Binder variants against a polymerase nucleotidyl transferase domain-containing protein

The target is a polymerase nucleotidyl transferase domain-containing protein from Bacillota.

Target sequence: MPGQNHQISELESIMHRNNLFKKFKLSKLGVFGSTARGEVSNDIDILIEDNVDYRSLSVFRDELQKLTNIHIDIVIEKYANPIVLHRAKKEIIYVTEH

Starting binder sequence: GRYRIEARDLLRMIEIIQSAYFRLLEEGLEGSPEYMEYKSLFQRASDLLVRLIDQGIIDPDKGDPEKPEIIEISEEDYREFRRIRAALRRLLAQ

Computed backbone of the complex, before any changes:
């Protein structure tokens, strides 16, 4: 049962307050893994479906890690292991620009 | 067909290819001949995995991909698996 998730709500707030969607040309973040399942987690797993270059995403991850003080794992859809992608999409919760 | 492989061998090849691919991206070598070869192998290995999932041979929701599970695949898929493995070994030896 998906419910309100404090970590996802905080992530959404940080993204909007710091204008990170616009800065990095992202339309959405696909949160998956333990965070999406509402479990207490030492990291946040994020699927990036936008076509953004690797260097930009590396900077984005580093900046988001500083702002959240949580380890951020980025999975880029076009380079993802098909099993990882399949499992991620079953539990994904999107944080969107709007 | 009646050709047998360990499912984890395919999954491990994909992981190794991804690691090499990301290393090249991190080094700024996108578009290099080596990058393009790993990109091609990644696509081929991923396509094979997707085919096996679509055929119901690999269940993407069950099992531990690190555990040895023997699967039976077609002769065509077995030949592709072997070609990918050989190409990966050659790339890793360079």
């Amino acid at each position: 049962m998906p419910g309100q998730n404090h970590q996802i709500s905080e992530l959404e707030s940080i993204m909007h307050r710091n204008n990170l969607f616009k800065k990095f040309k992202l339309s959405k973040l696909g949160v998956f893994g333990s965070t999406a399942r509402g479990e207490v987690s030492n990291d946040i797993d994020i699927l990036i479906e936008d076509n953004v270059d690797y260097r930009s995403l590396s900077v984005f991850r580093d900046e988001l890690q500083k702002l959240t003080n949580i380890h951020i794992d980025i999975v880029i859809e076009k380079y993802a292991n098909p099993i990882v992608l399949h499992r991620a999409k079953k539990e994904i919760i999107y944080v969107t620009e709007h | 067909g009646r050709y047998r492989i360990e499912a984890r061998d395919l999954l491990r090849m994909i992981e190794i290819i991804q690691s090499a691919y990301f290393r090249l991206l991190e080094e700024g070598l996108e578009g290099s001949p080596e990058y393009m070869e790993y990109k091609s192998l990644f696509q081929r290995a991923s396509d094979l995995l997707v085919r096996l999932i679509d055929q119901g041979i690999i269940d993407p929701d069950k099992g531990d991909p690190e555990k040895p599970e023997i699967i039976e695949i077609s002769e065509e898929d077995y030949r592709e698996f072997r070609r990918i493995r050989a190409a990966l070994r050659r790339l890793l030896a360079q």

All structures and binding outcomes here are predicted by computer, and none has been measured.

What does Tyr21Met do in the binder's first helix, where the tyrosine rests against the target's Tyr79? Predicted affinity is higher, and this variant becomes the best design so far. Met21 lies against the same target ring, so the contacts alone do not explain the gain. A slimmer, more flexible side chain may simply fit beside it more easily.

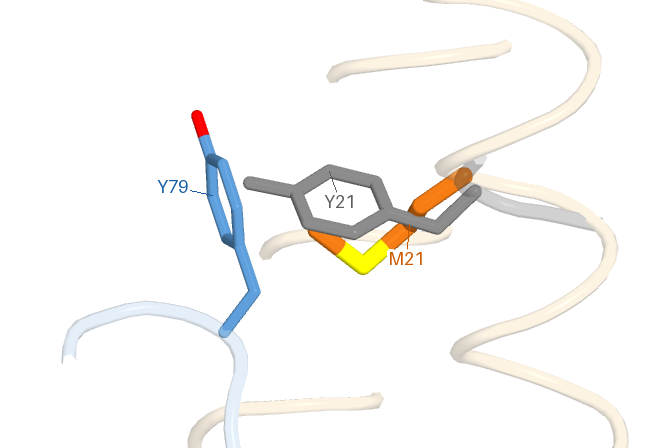
Tyr21Met beside the target's Tyr79, with the old side chain in gray, the new one in orange and the target in blue. Each close-up shows one of several predicted models, with close polar atoms joined by dashes; only those that persist from model to model count as bonds in the text.

In the binder's second helix, Tyr35 hydrogen-bonds to the target's Tyr79, so what happens when Tyr35Phe removes its hydroxyl? The modelled interface improves greatly, and the edit is carried forward with Met21. Phe35 now makes nonpolar contact with Tyr79. The binder's loop residue Glu30 also settles against the target's Asp53, despite their like charges, and hydrogen-bonds to the backbone of the target's Tyr54. Losing the hydroxyl may allow both the ring and this loop to seat more closely.

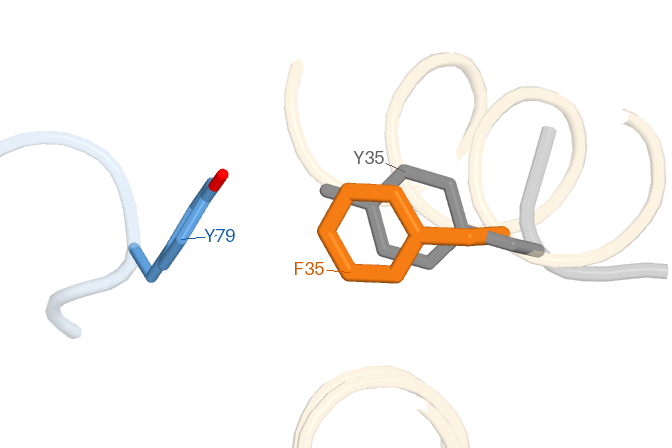
Tyr35Phe shown with the target's Tyr79.

What about adding a hydroxyl through Phe42Tyr, at a second-helix ring that touches the target's Tyr79 and Ala80? Predicted affinity is far lower than for the best design so far, so Phe42 stays. Tyr42 keeps those contacts and hydrogen-bonds to the target backbone at Tyr79, Ala80 and Asn81, but packing is lost between binder Leu11 and target Ile83, and between binder Glu30 and target Asp53. Accommodating the hydroxyl may shift the binder at a cost the new bonds cannot repay.

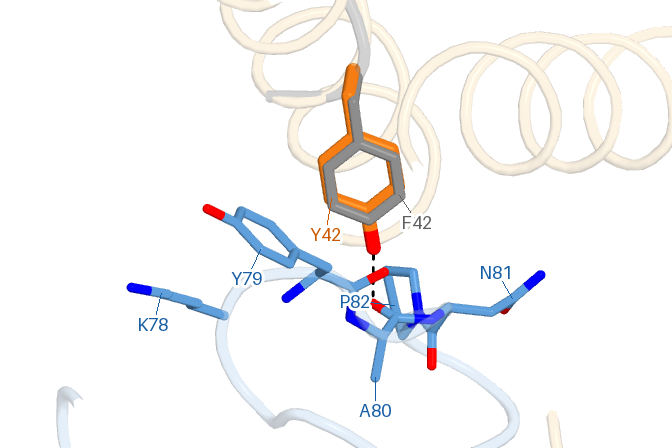
Phe42Tyr with the target's stretch from Lys78 to Pro82.

Does Tyr3Val matter, on a binder strand where the tyrosine has no lasting contact with the target? Predicted affinity is about the same, and the edit is not kept. Val3 also stays clear of the target. The contact between binder Leu11 and target Ile83 disappears, which suggests that it contributes little.

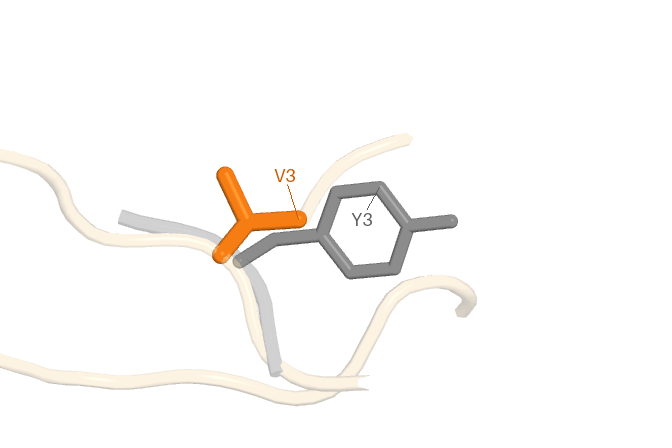
Tyr3Val, with no target residue near enough to be drawn.

The binder's Pro60 sits in a loop against the target's His86, with a backbone hydrogen bond to the target's Arg87, so how does Pro60Trp fare? It is predicted to destabilize the complex severely, and proline is retained. Trp60 preserves both interactions and reaches the target's Pro82 and Ile83, while binder Ile53 also meets Ile83. Among the losses elsewhere, binder Phe22 comes off target Tyr79. The bulky ring may tilt the binder, or the loop may need proline's rigidity.

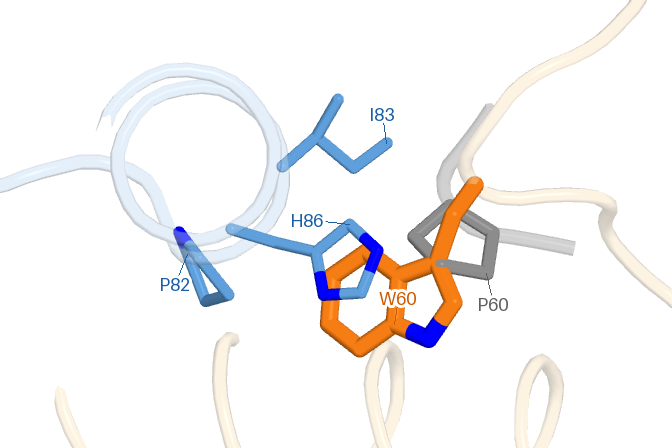
Pro60Trp near the target's Pro82, Ile83 and His86.

What follows from Gln18Ile, which replaces a first-helix side chain that hydrogen-bonds to the backbone of the target's Tyr79? The modelled interface deteriorates, and Gln18 remains. Isoleucine cannot form that bond and leans on the target's Asn81 instead. The binder's Ile14 and Glu15 also reach Asn81, and its Phe22 meets target Ile76, but its Glu30 loses the contact with target Asp53 and the bond to target Tyr54. The glutamine probably helps hold the two proteins in register.

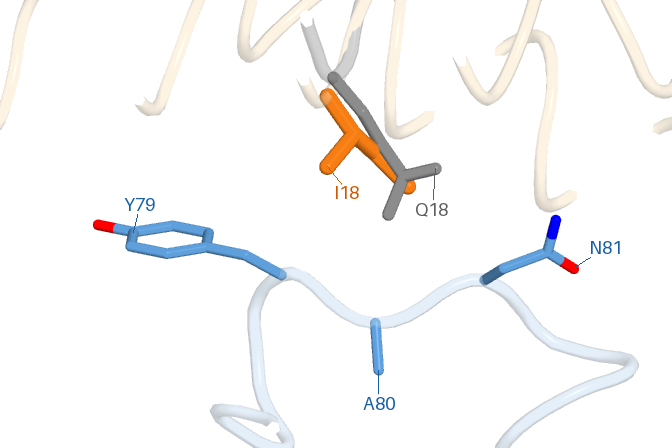
Gln18Ile with the target's Tyr79, Ala80 and Asn81.

How does the complex respond to Lys62Tyr, at a binder loop position that only grazes the target's Arg87? The modelled interface is essentially unchanged, and the lysine stays. Tyr62 is just as marginal a neighbor of Arg87, so trading a positive charge for a ring seems to matter little at this edge.

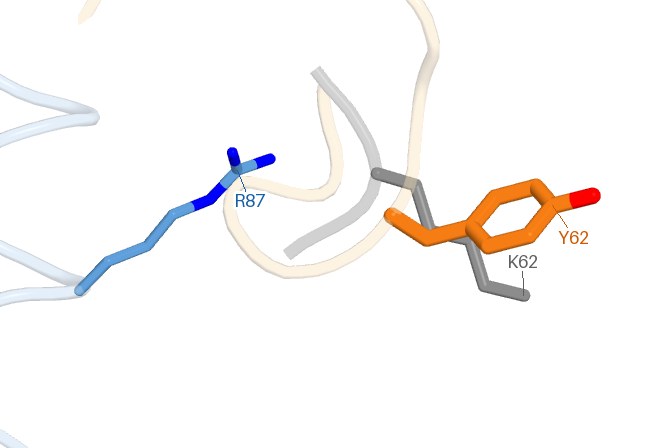
Lys62Tyr next to the target's Arg87.

Phe22, in the binder's first helix, touches the target's Tyr54 and Tyr79, so what is the effect of enlarging it with Phe22Trp? Predicted affinity is much lower, and the variant is set aside. Trp22 still meets Tyr54 but exchanges Tyr79 for the target's Ile76. Binder Glu30 also loses its hold on target Asp53 and the Tyr54 backbone. The larger ring apparently cannot sit where phenylalanine bridges the tyrosines.

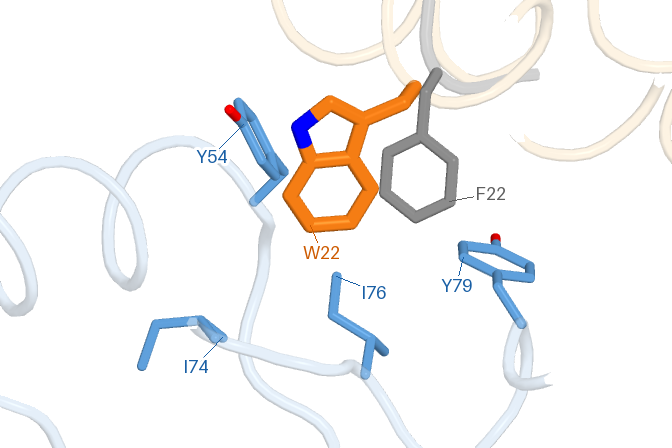
Phe22Trp among the target's Tyr54, Ile74, Ile76 and Tyr79.

What if that same binder ring, touching the target's Tyr54 and Tyr79, gives way to something smaller through Phe22Ile? Predicted affinity is lower than for the best design so far, so Phe22 is kept. Ile22 only brushes Tyr54 and misses Tyr79. The same binder Glu30 contacts are lost, although binder Ile14 reaches target Asn81. Taken with the tryptophan result, this suggests that the site needs phenylalanine's size and flat shape as well as its nonpolar character.

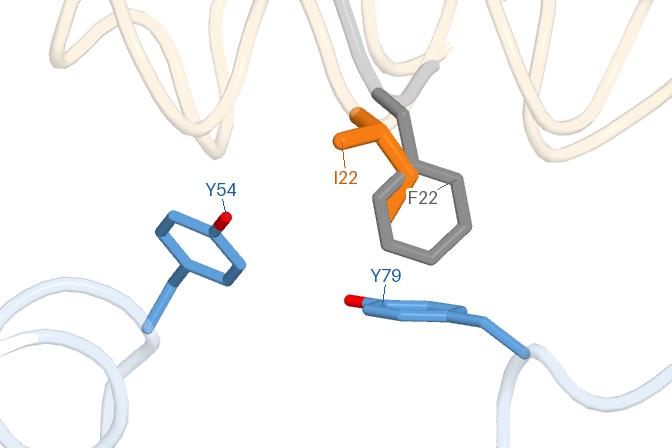
Phe22Ile with the target's Tyr54 and Tyr79.

What does Phe42Lys do by putting a charged chain in place of the binder ring that lies on the target's Tyr79 and Ala80? The modelled interface deteriorates sharply, and the edit is dropped. Lys42 touches Tyr79 and hydrogen-bonds to the Ala80 backbone. Binder Ile14 meets target Asn81, while binder Glu30 leaves target Asp53 and the Tyr54 backbone. Both tyrosine and lysine add hydrogen bonding here and fare poorly, perhaps because a polar group is costly to bury in a space that suits a plain ring.

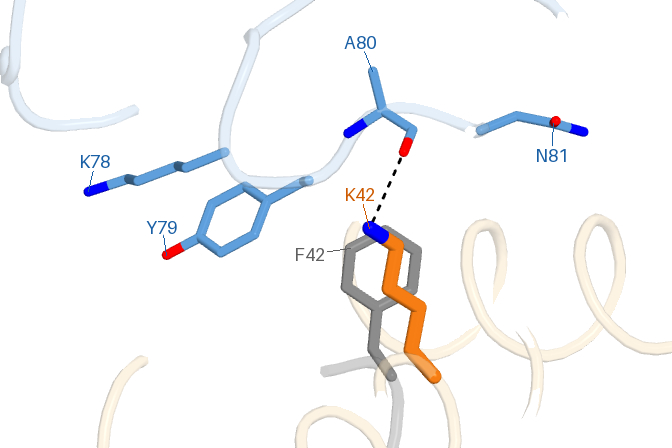
Phe42Lys with the target's Lys78, Tyr79, Ala80 and Asn81.

With Phe35 now in the binder, what comes of Met21Tyr, which restores the starting residue where methionine rests on the target's Tyr79? The edit is predicted to destabilize the complex greatly, so Met21 stays. Tyr21 still contacts Tyr79, but binder Glu30 loses its contact with target Asp53 and its backbone bond with target Tyr54. The penalty is larger than the earlier gain from methionine, possibly because the loop arrangement that appears with Phe35 also depends on Met21.

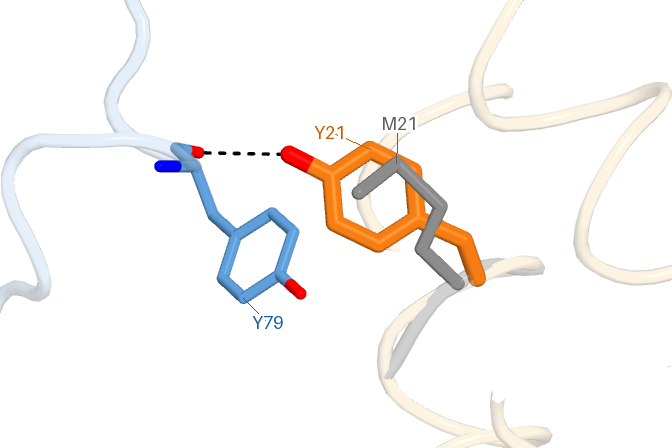
Met21Tyr alongside the target's Tyr79.

Lys39, in the binder's second helix, lies against the target's Tyr79, so where does Lys39Phe lead? Predicted affinity is higher, and Phe39 joins Met21 and Phe35 in the best design so far. The new ring contacts the same tyrosine, while binder Leu11 parts from target Ile83. Phenylalanine probably offers Tyr79 a broader, firmer nonpolar surface than the flexible lysine chain does.

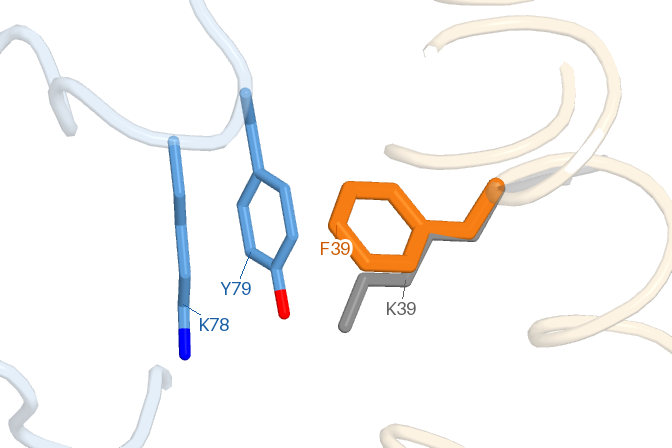
Lys39Phe near the target's Lys78 and Tyr79.

What happens when Glu26Arg reverses the charge of a first-helix residue that both touches and hydrogen-bonds to the target's Tyr54? Predicted affinity hardly moves, and the binder keeps Glu26. Arg26 still lies against Tyr54, without the hydrogen bond. The contact made by a long side chain may count for more here than the bond or the sign of the charge.

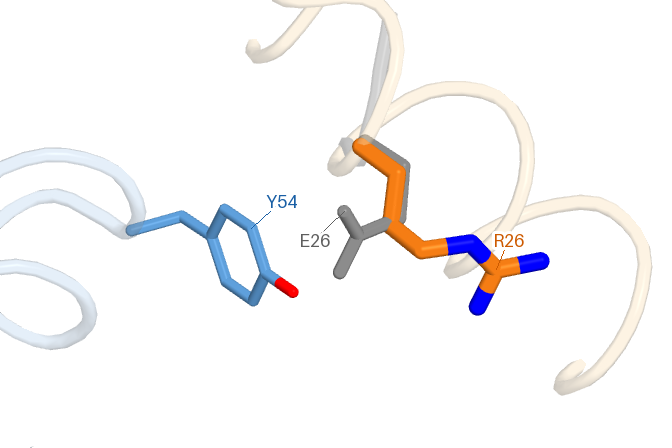
Glu26Arg beside the target's Tyr54.

The binder's Glu30 touches the target's Asp53 and Tyr54 and hydrogen-bonds to the Tyr54 backbone and to target Tyr79, with its negative charge close to that of Asp53. What does Glu30Tyr do to this loop? The modelled interface deteriorates, and the glutamate is retained. Tyr30 makes no sustained contact with the target, though binder Ile14 picks up target Asn81. The glutamate's bonds and packing seem to be worth more than relief from the nearby like charge.

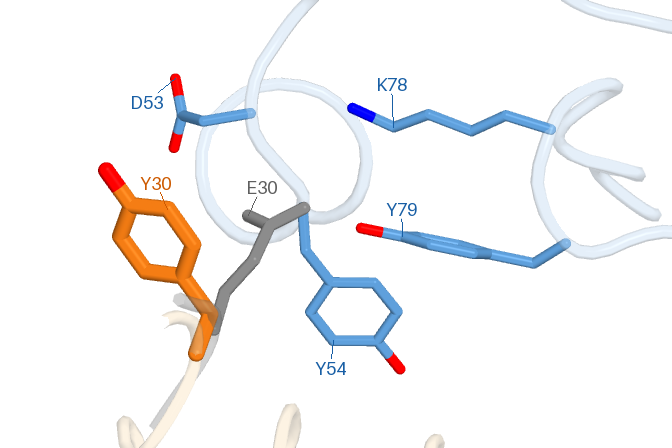
Glu30Tyr with the target's Asp53, Tyr54, Lys78 and Tyr79.

How does Lys62Trp fare in the binder loop, where the lysine just skims the target's Arg87? It is predicted to leave the stability of the complex about the same and is not carried forward. Trp62 has a backbone hydrogen bond to Arg87, an interaction that does not require its ring. As with tyrosine, the identity of this side chain appears to matter little.

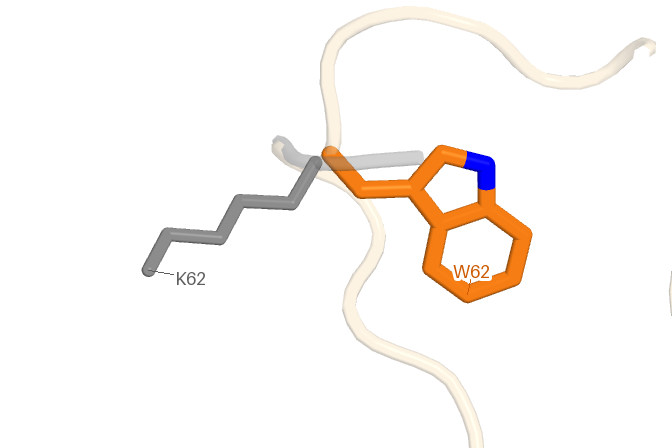
Lys62Trp, with no target residue within drawing range.

Leu49, in the binder's second helix, meets the target's Pro82 and Ile83, so what does Leu49Phe change? Predicted affinity stays roughly level, and leucine remains. Phe49 touches the same residues, while binder Ile14 gains contact with Pro82 and binder Gln18 with target Asn81. This patch seems to accept either nonpolar side chain, and the added contacts bring no clear benefit.

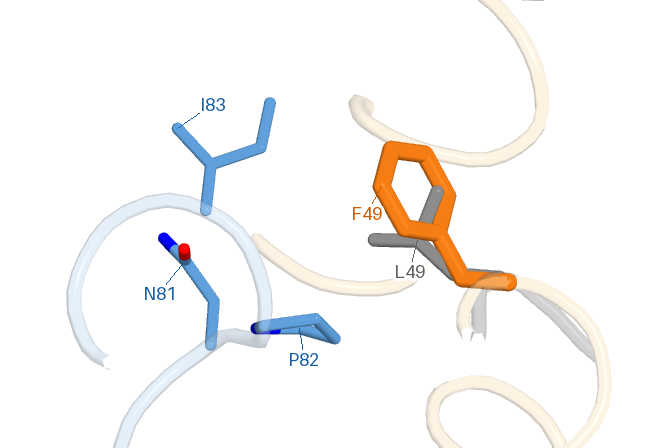
Leu49Phe with the target's Asn81, Pro82 and Ile83.

What is the result of Leu25Pro, at a first-helix position that rests on the target's Tyr54 and Tyr79? Predicted affinity is far lower, and Leu25 is kept. Pro25 touches Tyr54 but no longer reaches Tyr79. Proline also lacks the backbone amide hydrogen that a helix uses for bonding, so it may distort the helix that carries the binder's Gln18, Met21 and Phe22.

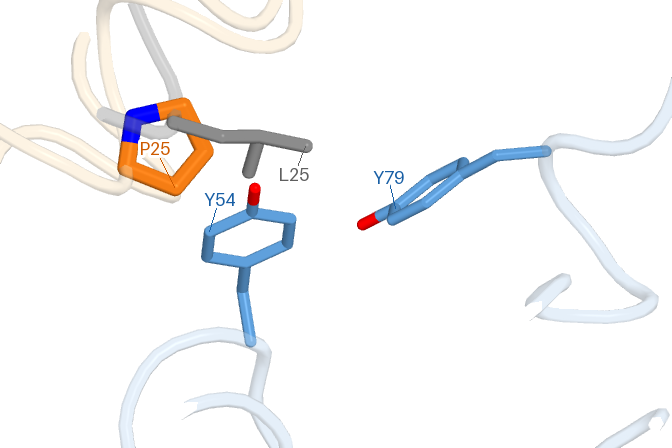
Leu25Pro with the target's Tyr54 and Tyr79.

The best design overall is Tyr21Met + Tyr35Phe + Lys39Phe. Its predicted affinity is far higher than that of the starting binder, and its interface is modelled with confidence.

Final binder sequence: GRYRIEARDLLRMIEIIQSAMFRLLEEGLEGSPEFMEYFSLFQRASDLLVRLIDQGIIDPDKGDPEKPEIIEISEEDYREFRRIRAALRRLLAQ

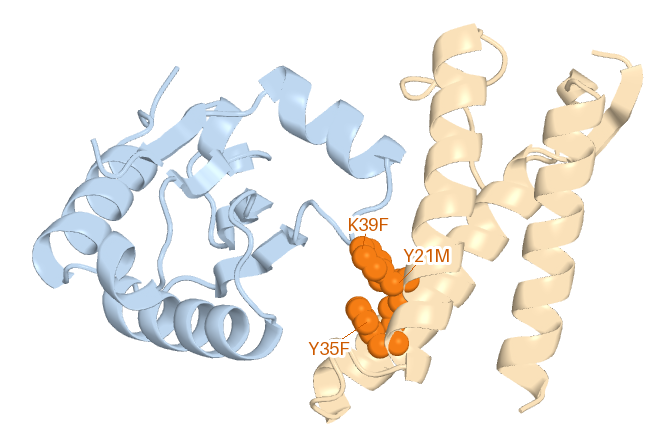
The whole final complex, with the target in pale blue, the binder in pale orange and the side chains changed by Tyr21Met + Tyr35Phe + Lys39Phe as orange spheres.

The predictions favor a binder that surrounds the target's Tyr79 with well-fitted nonpolar side chains. On the binder, this means a flexible methionine at 21, leucine at 25 and phenylalanine at 22, 35, 39 and 42, with Phe22 and Leu25 also reaching the target's Tyr54. They favor polar residues where these appear to position the binder: Gln18 bonding to the target's Tyr79 backbone, and Glu30 bonding to Tyr79 and the Tyr54 backbone, even beside the target's Asp53.

Farther along the interface, the binder's Ser46, Leu49 and Val50 cover the target's Pro82, and its Pro60 and Asp61 between them engage the target's His86, Arg87 and Lys90. The predictions favor proline over tryptophan at 60 and accept leucine or phenylalanine at 49. Binder positions 46, 50 and 61 are untested, while 3, 26 and 62 tolerate the replacements tried.

In the binder, the predictions argue against tyrosine at 21, 30 or 35, a hydroxyl or positive charge at 42, tryptophan or isoleucine at 22, isoleucine at 18 and proline at 25. Extra contacts or hydrogen bonds do not by themselves raise predicted affinity, which seems to depend more on the fit around the target's Tyr79 and Tyr54.